Substitutions in a nanobody modelled against a Xanthomonadaceae nucleotidyltransferase domain

A phenylalanine on a helix, covered by aromatic and aliphatic side chains of the starting nanobody, was the most distinctive residue of the site. The target was a polymerase beta nucleotidyltransferase domain-containing protein from Xanthomonadaceae, and the binder was a 119-residue VHH. All structures and outcomes were computed, with a prediction of the interface deciding each comparison in place of an assay.

Target sequence: MDLEVIEAVLLKWARQEPIIAKIHLFGSRLRGDHRPDSDIDIAVELDLSAAPGVDFSDGFATFSRYSEHWEAELAQRLPIPVDLEFYHGPEETPILHAGLERSGKLIYEKFR

Starting nanobody: QLQLVESGGGLVQPGGSLRLSCEASGFIDSIPNMYWYRQAPGKQRELVAFIYRNGKRNYADSVKGRFTISRDNAKNTVYLQMNSLRPEDTAIYYCVTFHDADFGYKIYWGKGTPVTVSS

A model of the two together, with the target as the first chain:
Amino acid sequence: MDLEVIEAVLLKWARQEPIIAKIHLFGSRLRGDHRPDSDIDIAVELDLSAAPGVDFSDGFATFSRYSEHWEAELAQRLPIPVDLEFYHGPEETPILHAGLERSGKLIYEKFR
Amino acid sequence: QLQLVESGGGLVQPGGSLRLSCEASGFIDSIPNMYWYRQAPGKQRELVAFIYRNGKRNYADSVKGRFTISRDNAKNTVYLQMNSLRPEDTAIYYCVTFHDADFGYKIYWGKGTPVTVSS
């Protein structure tokens, strides 16, 4: 499955998920040095105004609550597992931030 | 490999106090952001308190004024001081993080420490 097809599936999924604000693709599949069975790595940013209840943890509790559900939905749409990671900016997720700066691709943004 | 080990749980009377500890071990440069969750029998896990690496902290409304989270970076340990305990605080308490470069930003859970508040 080539990268363009993966991106199209992720975009269609993200548009149906009001809590997802942004999706970044990264990792070996974006670089092109992946194995055929490598996971699809994405980082998500959240729209907490679309989440039920109050999240006093700046999104961590919301991600923790929904991440297994989201991975299960994506497993029905893609033959390769999606590895979801929570991105919360350079101060809170600095190693992921550095990885996204080096080789990430923003593929979805709810608010433009 | 990062491991989180909770301790300090036990049986206590209403109005009593307990201090929970979460010791982080394995390869870490500094304690990451740390979260305390609890799970009462038959209920979903709920976030109780958190403390960021920079010391910023916050609490669920149900525990504000009674619980205090703190960190000791020299001991790689986060504490939850629980005062004025109530029967509804009965739960298994877990320390949690999602900041580990070796495995990305996946969620890591401790084993849990049980707390029972009963007269």

Residues were numbered sequentially along each chain, not by an antibody scheme. Each candidate was made from the best design so far, called the template, and compared with it.

In the starting model, that phenylalanine, target Phe60, was contacted by binder Tyr35 in CDR1, Tyr37 in the framework, and Phe98 and Ile107 in CDR3. Target Phe56, on a nearby loop, lay against binder Leu47, Phe50, Asn58 and Ala60. The site also included the acidic target residues Asp58, Asp83, Glu85 and Glu92.

Taken alone, the substitution of Tyr105 to Trp in CDR3 was predicted to make the nanobody bind less tightly than the template. The tyrosine had made a backbone hydrogen bond to target Glu85 and rested against target Thr93, Ile95 and Leu96. The candidate could not be placed reliably on the target, so its contacts were unknown. The larger ring may have lacked room in this template, which was retained.

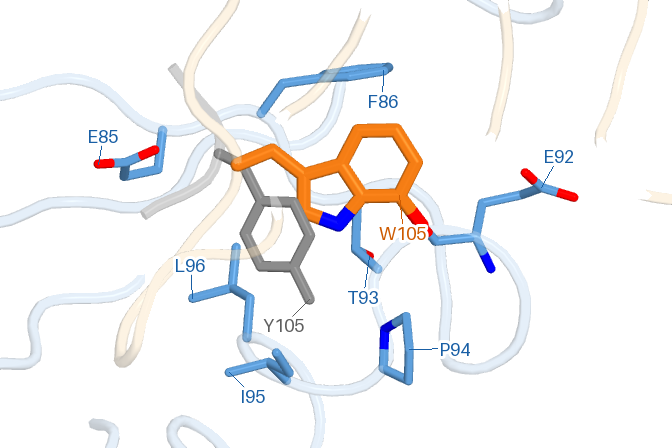
Tyr105 to Trp, with the old side chain in gray, the new one in orange and target residues including Glu85, Thr93, Ile95 and Leu96 in blue. Only one of the repeated predictions is pictured each time, with dashes for its possible hydrogen bonds; the text follows the consensus of the predictions, so the two can differ.

Ala101 to Ser together with Tyr105 to Phe, both in CDR3, appeared to impair predicted binding. The alanine had only grazed target Ile95, and phenylalanine preserved the ring at position 105 while removing its hydroxyl. No dependable pose emerged to show which change mattered, and neither was kept.

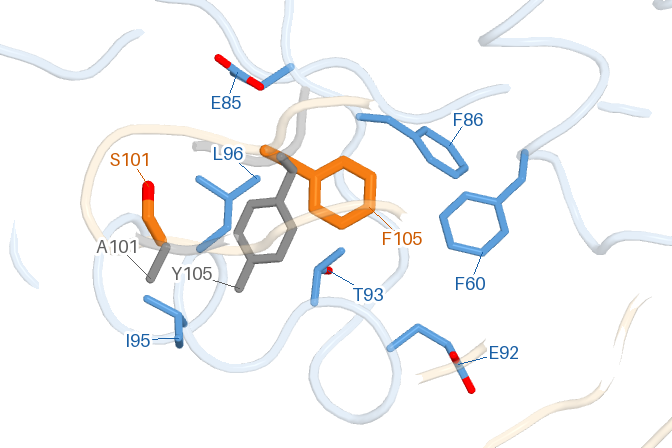
Tyr105 to Phe and Ala101 to Ser, with target residues including Glu85, Thr93, Ile95 and Leu96.

For Asn58 to Tyr in CDR2 combined with Tyr105 to Asp, the computed binding verdict was unfavorable. Binder Asn58 had lain against target Phe56, but the placement of the candidate was too uncertain to describe new contacts. Aspartate would have replaced a packing ring with a negative charge near target Glu85, a plausible cost, although the added bulk at position 58 could also have contributed. The starting design remained the template.

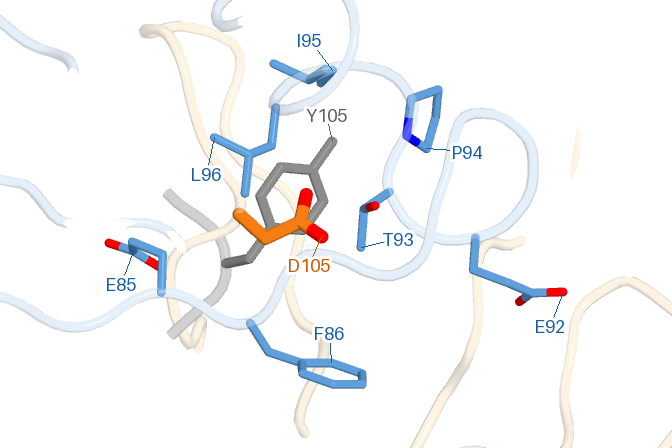
Tyr105 to Asp, with target Glu85, Phe86 and the stretch from Glu92 to Leu96.

With Phe98 to Gly in CDR3, the binder was predicted to grip the target better. The phenylalanine had packed against target Phe60, Phe86 and Thr93, whereas glycine scarcely reached Phe60. Elsewhere, binder Asp100 gained a hydrogen bond to the backbone of target Leu96, binder Tyr105 met target Phe86, and binder Asn33 met target Glu92. Binder Tyr52 and Tyr105 lost their packing against target Glu92 and Leu96, respectively, and the salt bridge from binder Lys106 to target Asp83 disappeared. Removing the ring, or adding backbone flexibility, may have let CDR3 settle more favorably. This candidate became the template.

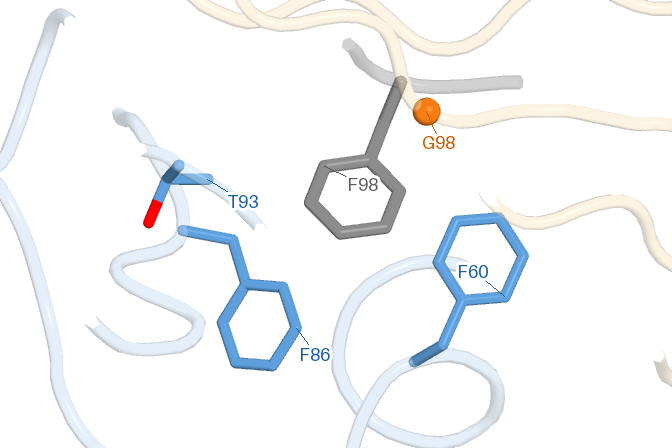
Phe98 to Gly, with target Phe60, Phe86 and Thr93.

The candidate carrying Tyr52 to Arg in CDR2 and Tyr105 to Trp seemed, as modelled, to bind more strongly than the template. Binder Tyr52 had hydrogen-bonded to target Asp58, and the positively charged arginine formed salt bridges with target Asp58 and Glu92. Tryptophan kept the backbone hydrogen bond to target Glu85 and the packing against target Phe86 and Thr93, and extended to target Phe60 and Phe63. Binder Asn33 no longer packed against target Glu92.

The same tryptophan had been unfavorable in the starting design, which suggested that Gly98 had made room for it among the target's aromatic rings. The arginine could also have accounted for the gain, since the substitutions were not separated. Both were carried forward.

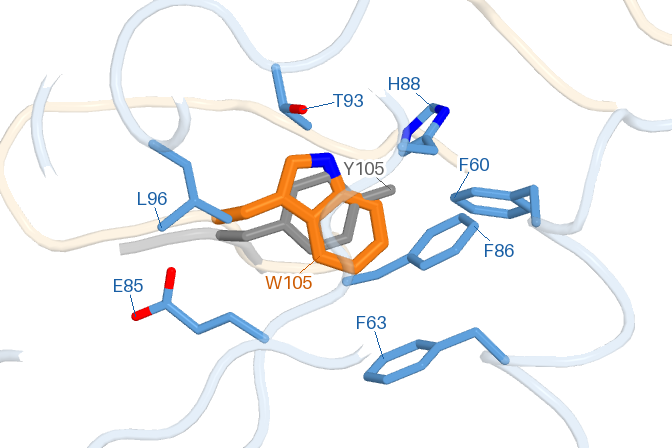
Tyr105 to Trp, with target residues including Phe60, Phe63, Glu85, Phe86 and Thr93.

Judged against the template, the candidate with Ile28 to Thr in CDR1 and Gly104 to Ser in CDR3 had a looser predicted hold. Neither residue at position 28 made lasting contact with the target. Serine hydrogen-bonded to target Glu85, which glycine had only brushed, and binder Phe103 gained packing against target Ile95 and Gly99. These added contacts did not explain the decline, and the candidate was dropped.

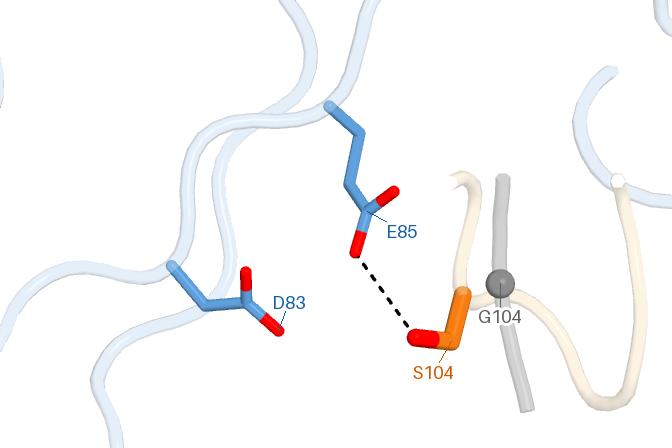
Gly104 to Ser, with target Asp83 and Glu85.

Taken together, Arg53 to Lys in CDR2 and Ala101 to Ser were predicted to make the nanobody bind more tightly than the template. The arginine had formed a salt bridge with target Glu92 and a hydrogen bond to the backbone of target Glu91, while lysine made no persistent contact. Serine, like alanine, only skimmed target Ile95. Binder Trp105, however, exchanged packing against target Thr93 for Glu85 and His88, and binder Lys106 recovered its salt bridge with target Asp83. The benefit may therefore have been indirect, and could not be assigned to either substitution. Both entered the template.

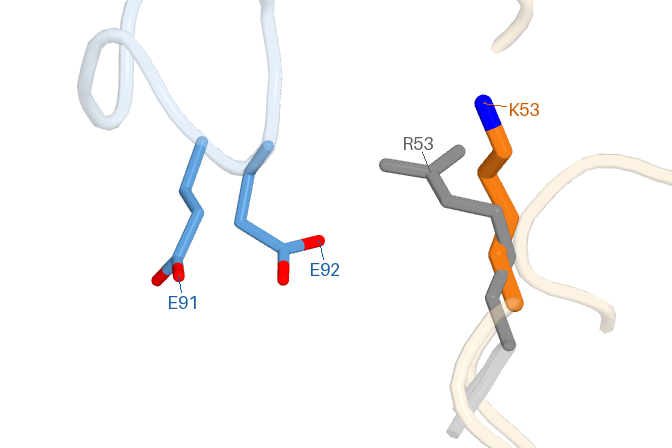
Arg53 to Lys, with target Glu91 and Glu92.

Lys106 to Arg in CDR3 appeared to have essentially no effect on predicted binding. Arginine preserved the salt bridge with target Asp83 and added another with target Glu85. Either positive side chain seemed to suit this acidic strand, and the template kept its lysine.

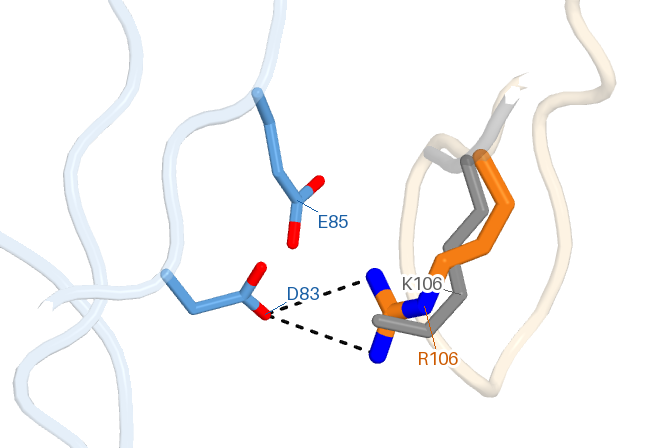
Lys106 to Arg, with target Asp83 and Glu85.

For Thr97 to Lys with Asp100 to Gly, both in CDR3, the computed binding verdict was strongly unfavorable. The aspartate had packed against target Thr93 and Ile95 and hydrogen-bonded to the backbone of target Ile95 and Leu96. That backbone lay at the start of a helix, where exposed amide groups commonly suit a carboxylate. Glycine made only glancing contact there, and lysine lost the threonine's marginal contact with target Phe60.

The binder also shifted on the target. Its Trp105 left target Phe60 and Phe63 and its Asn33 lost a hydrogen bond to target Glu92, while its His99 and Leu47 gained packing. Loss of the backbone bonds was a plausible cause, but the lysine could not be excluded. The template was unchanged.

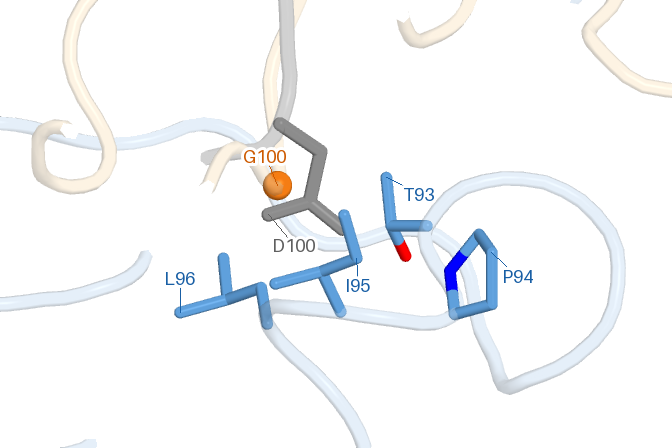
Asp100 to Gly, with target Thr93, Pro94, Ile95 and Leu96.

With Arg52 to Lys and Asp100 to Glu, the binder was expected to grip the target worse. Lysine retained the salt bridges with target Asp58 and Glu92, and glutamate retained the aspartate's contacts while also reaching target Pro94. Binder Lys56 gained a salt bridge with target Asp58. The contacts thus offered no explanation, although side-chain length or shape may have mattered at one or both positions. Neither substitution was adopted.

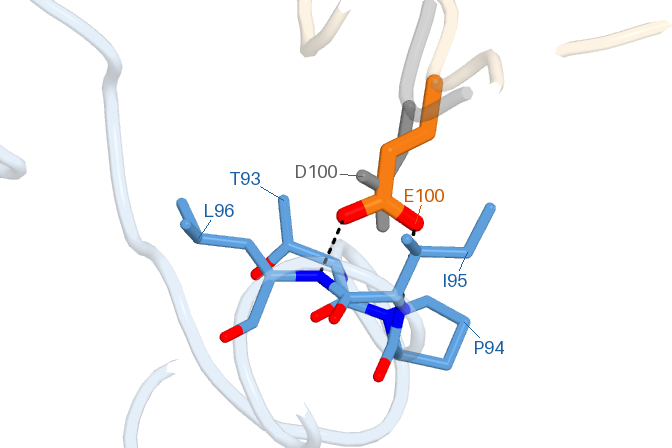
Asp100 to Glu, with target Thr93, Pro94, Ile95 and Leu96.

The candidate with Thr97 to Leu and Lys106 to Asp seemed, in the prediction, to bind far less strongly than the template. The threonine had made little contact with target Phe60, and the lysine had paired with target Asp83. No reliable arrangement of the new complex was found. Repulsion between aspartate and the acidic strand was a reasonable inference, but position 97 had now changed in two poorly performing candidates and might itself have been sensitive. The candidate was set aside.

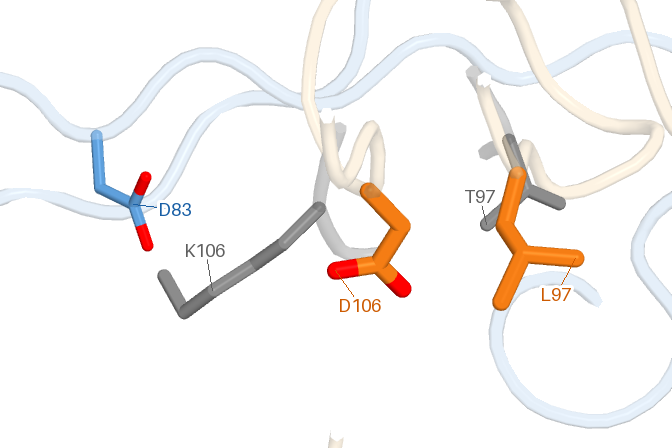
Lys106 to Asp and Thr97 to Leu, laid onto the earlier design's pose, with target Asp83.

Judged against the template, the modelled hold of the Asp102 to Thr candidate was neither firmer nor looser. Both side chains at this CDR3 position only grazed target Ile95, suggesting that the charge contributed little there. The template kept Asp102.

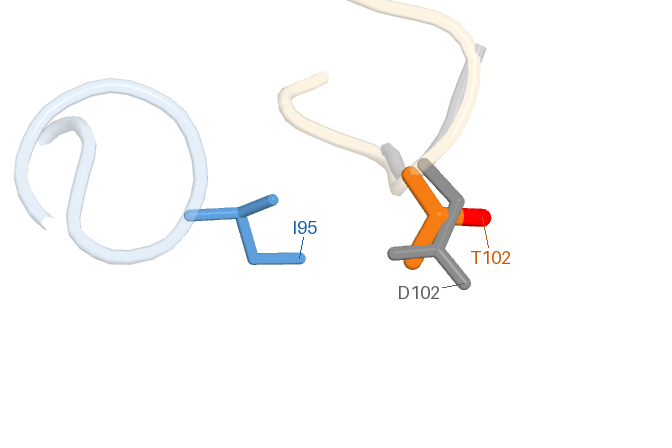
Asp102 to Thr, with target Ile95.

Taken together, Phe50 to Arg in CDR2 and Asp100 to Arg were predicted to make the nanobody bind far less tightly. The phenylalanine had rested against target Phe56 and Ser57, and the aspartate had engaged the backbone of target Ile95 and Leu96. The candidate had no trustworthy pose. Arginine was probably a poor replacement for a nonpolar ring, for a hydrogen-bond acceptor, or for both, and the template stood.

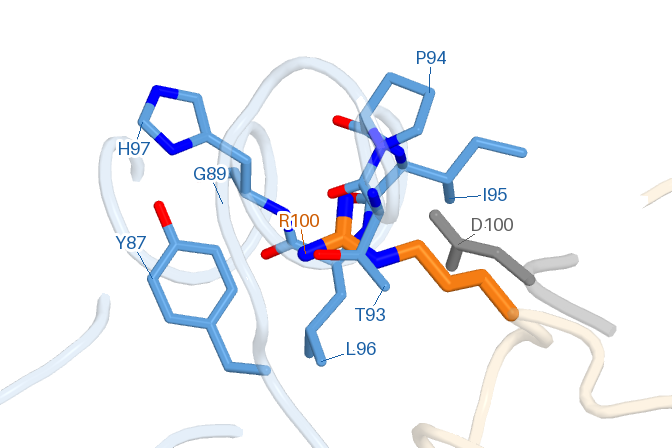
Asp100 to Arg, laid onto the earlier design's pose, with target residues including Thr93, Pro94, Ile95 and Leu96.

Arg52 to Lys with Trp105 to Phe appeared to impair predicted binding severely. Lysine again paired with target Asp58 and Glu92. Phenylalanine kept the backbone hydrogen bond to target Glu85 and contacted target Phe60, Phe86 and Thr93, but lacked the tryptophan's packing against target Phe63, Glu85 and His88. The decline exceeded that of the earlier Lys52 candidate, consistent with the smaller ring underfilling the site, although that substitution was not isolated. Neither change was kept.

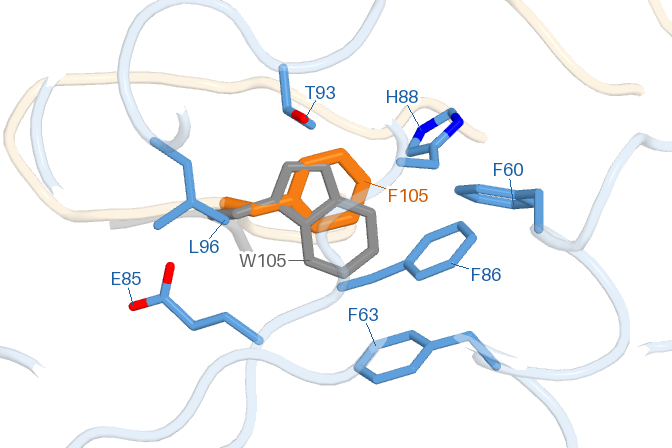
Trp105 to Phe, with target residues including Phe60, Phe63, Glu85, Phe86 and His88.

For Gly104 to Gln, the computed binding verdict was strongly unfavorable. Glycine had brushed target Glu85, and glutamine made similarly slight contact with target Asp83 and Glu85. Binder Lys106 lost its salt bridge with target Asp83, binder Trp105 traded target His88 for Thr93, and binder Asp100 gained packing against target Leu96. Together with the earlier serine candidate, this suggested that the loop needed glycine's small size or flexibility here. Gly104 stayed in the template.

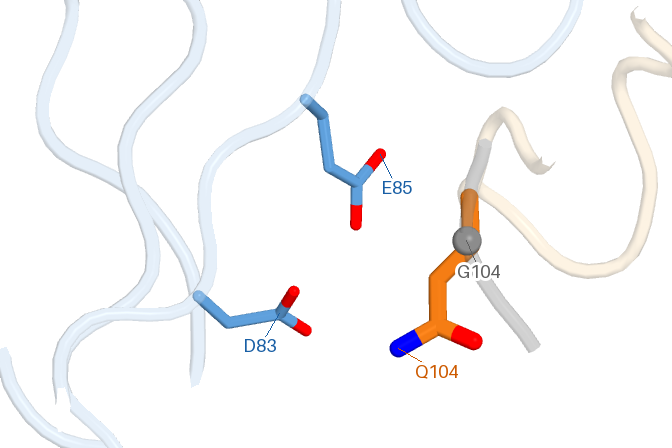
Gly104 to Gln, with target Asp83 and Glu85.

With Tyr35 to Phe in CDR1 and Ile107 to His in CDR3, the binder was predicted to grip the target far worse. Both original residues had packed against target Phe60, and the isoleucine had also met target Phe63 and Ser64. The candidate could not be positioned with confidence. A polar histidine may have suited this largely nonpolar surface poorly, or the tyrosine hydroxyl may have mattered. The template was retained.

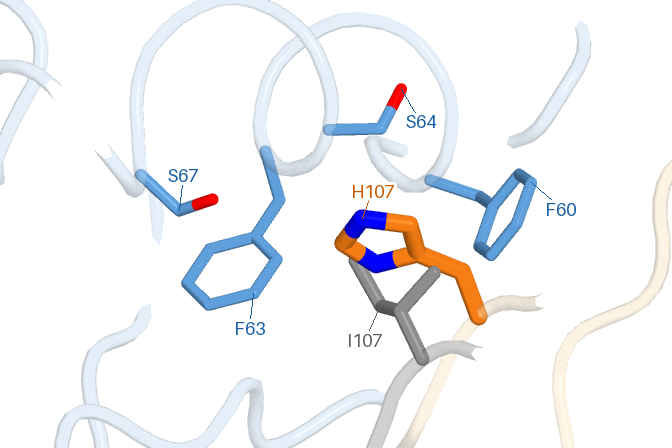
Ile107 to His, with target Phe60, Phe63, Ser64 and Ser67.

The best design overall carried Tyr52 to Arg, Arg53 to Lys, Phe98 to Gly, Ala101 to Ser and Tyr105 to Trp. It was predicted to bind far better than the starting nanobody, and its interface was modelled with confidence.

Final nanobody: QLQLVESGGGLVQPGGSLRLSCEASGFIDSIPNMYWYRQAPGKQRELVAFIRKNGKRNYADSVKGRFTISRDNAKNTVYLQMNSLRPEDTAIYYCVTGHDSDFGWKIYWGKGTPVTVSS

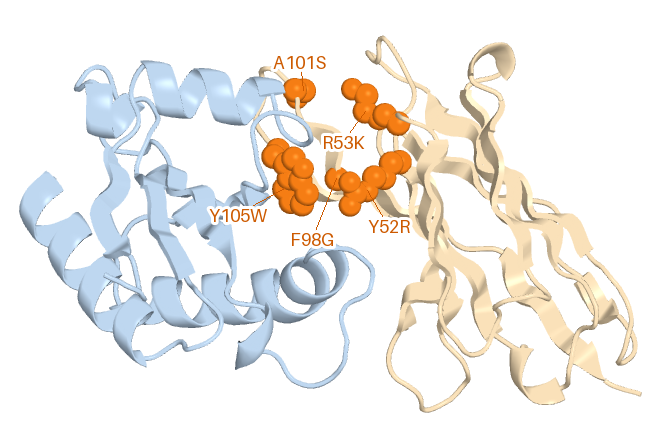
The whole final complex, with the target in pale blue, the binder in pale orange and the side chains that differ from the start as orange spheres.

The predictions favored a binder that covered the target's aromatic residues and met its acidic ones with positive charge. Binder Tyr35, Tyr37, Val96, Trp105 and Ile107 surrounded target Phe60, while binder Leu47, Phe50, Asn58 and Ala60 covered target Phe56. The favored polar contacts were from binder Arg52 to target Asp58 and Glu92, from binder Asn33 to target Glu92, from lysine or arginine at position 106 to target Asp83, and from binder Asp100 to the backbone of target Ile95 and Leu96. Glycine was preferred at binder positions 98 and 104, and tryptophan at 105 was favored only in the company of Gly98 and Arg52.

The predictions argued against a bulky ring at binder position 98 and a side chain at 104. With less certainty, because the substitutions came in pairs, they also disfavored a smaller ring at 105, an acid at 106, lysine at 52, polar replacements for Phe50 or Ile107, and changes to Thr97 or Asp100. Additional contacts alone did not reliably improve predicted binding to this target.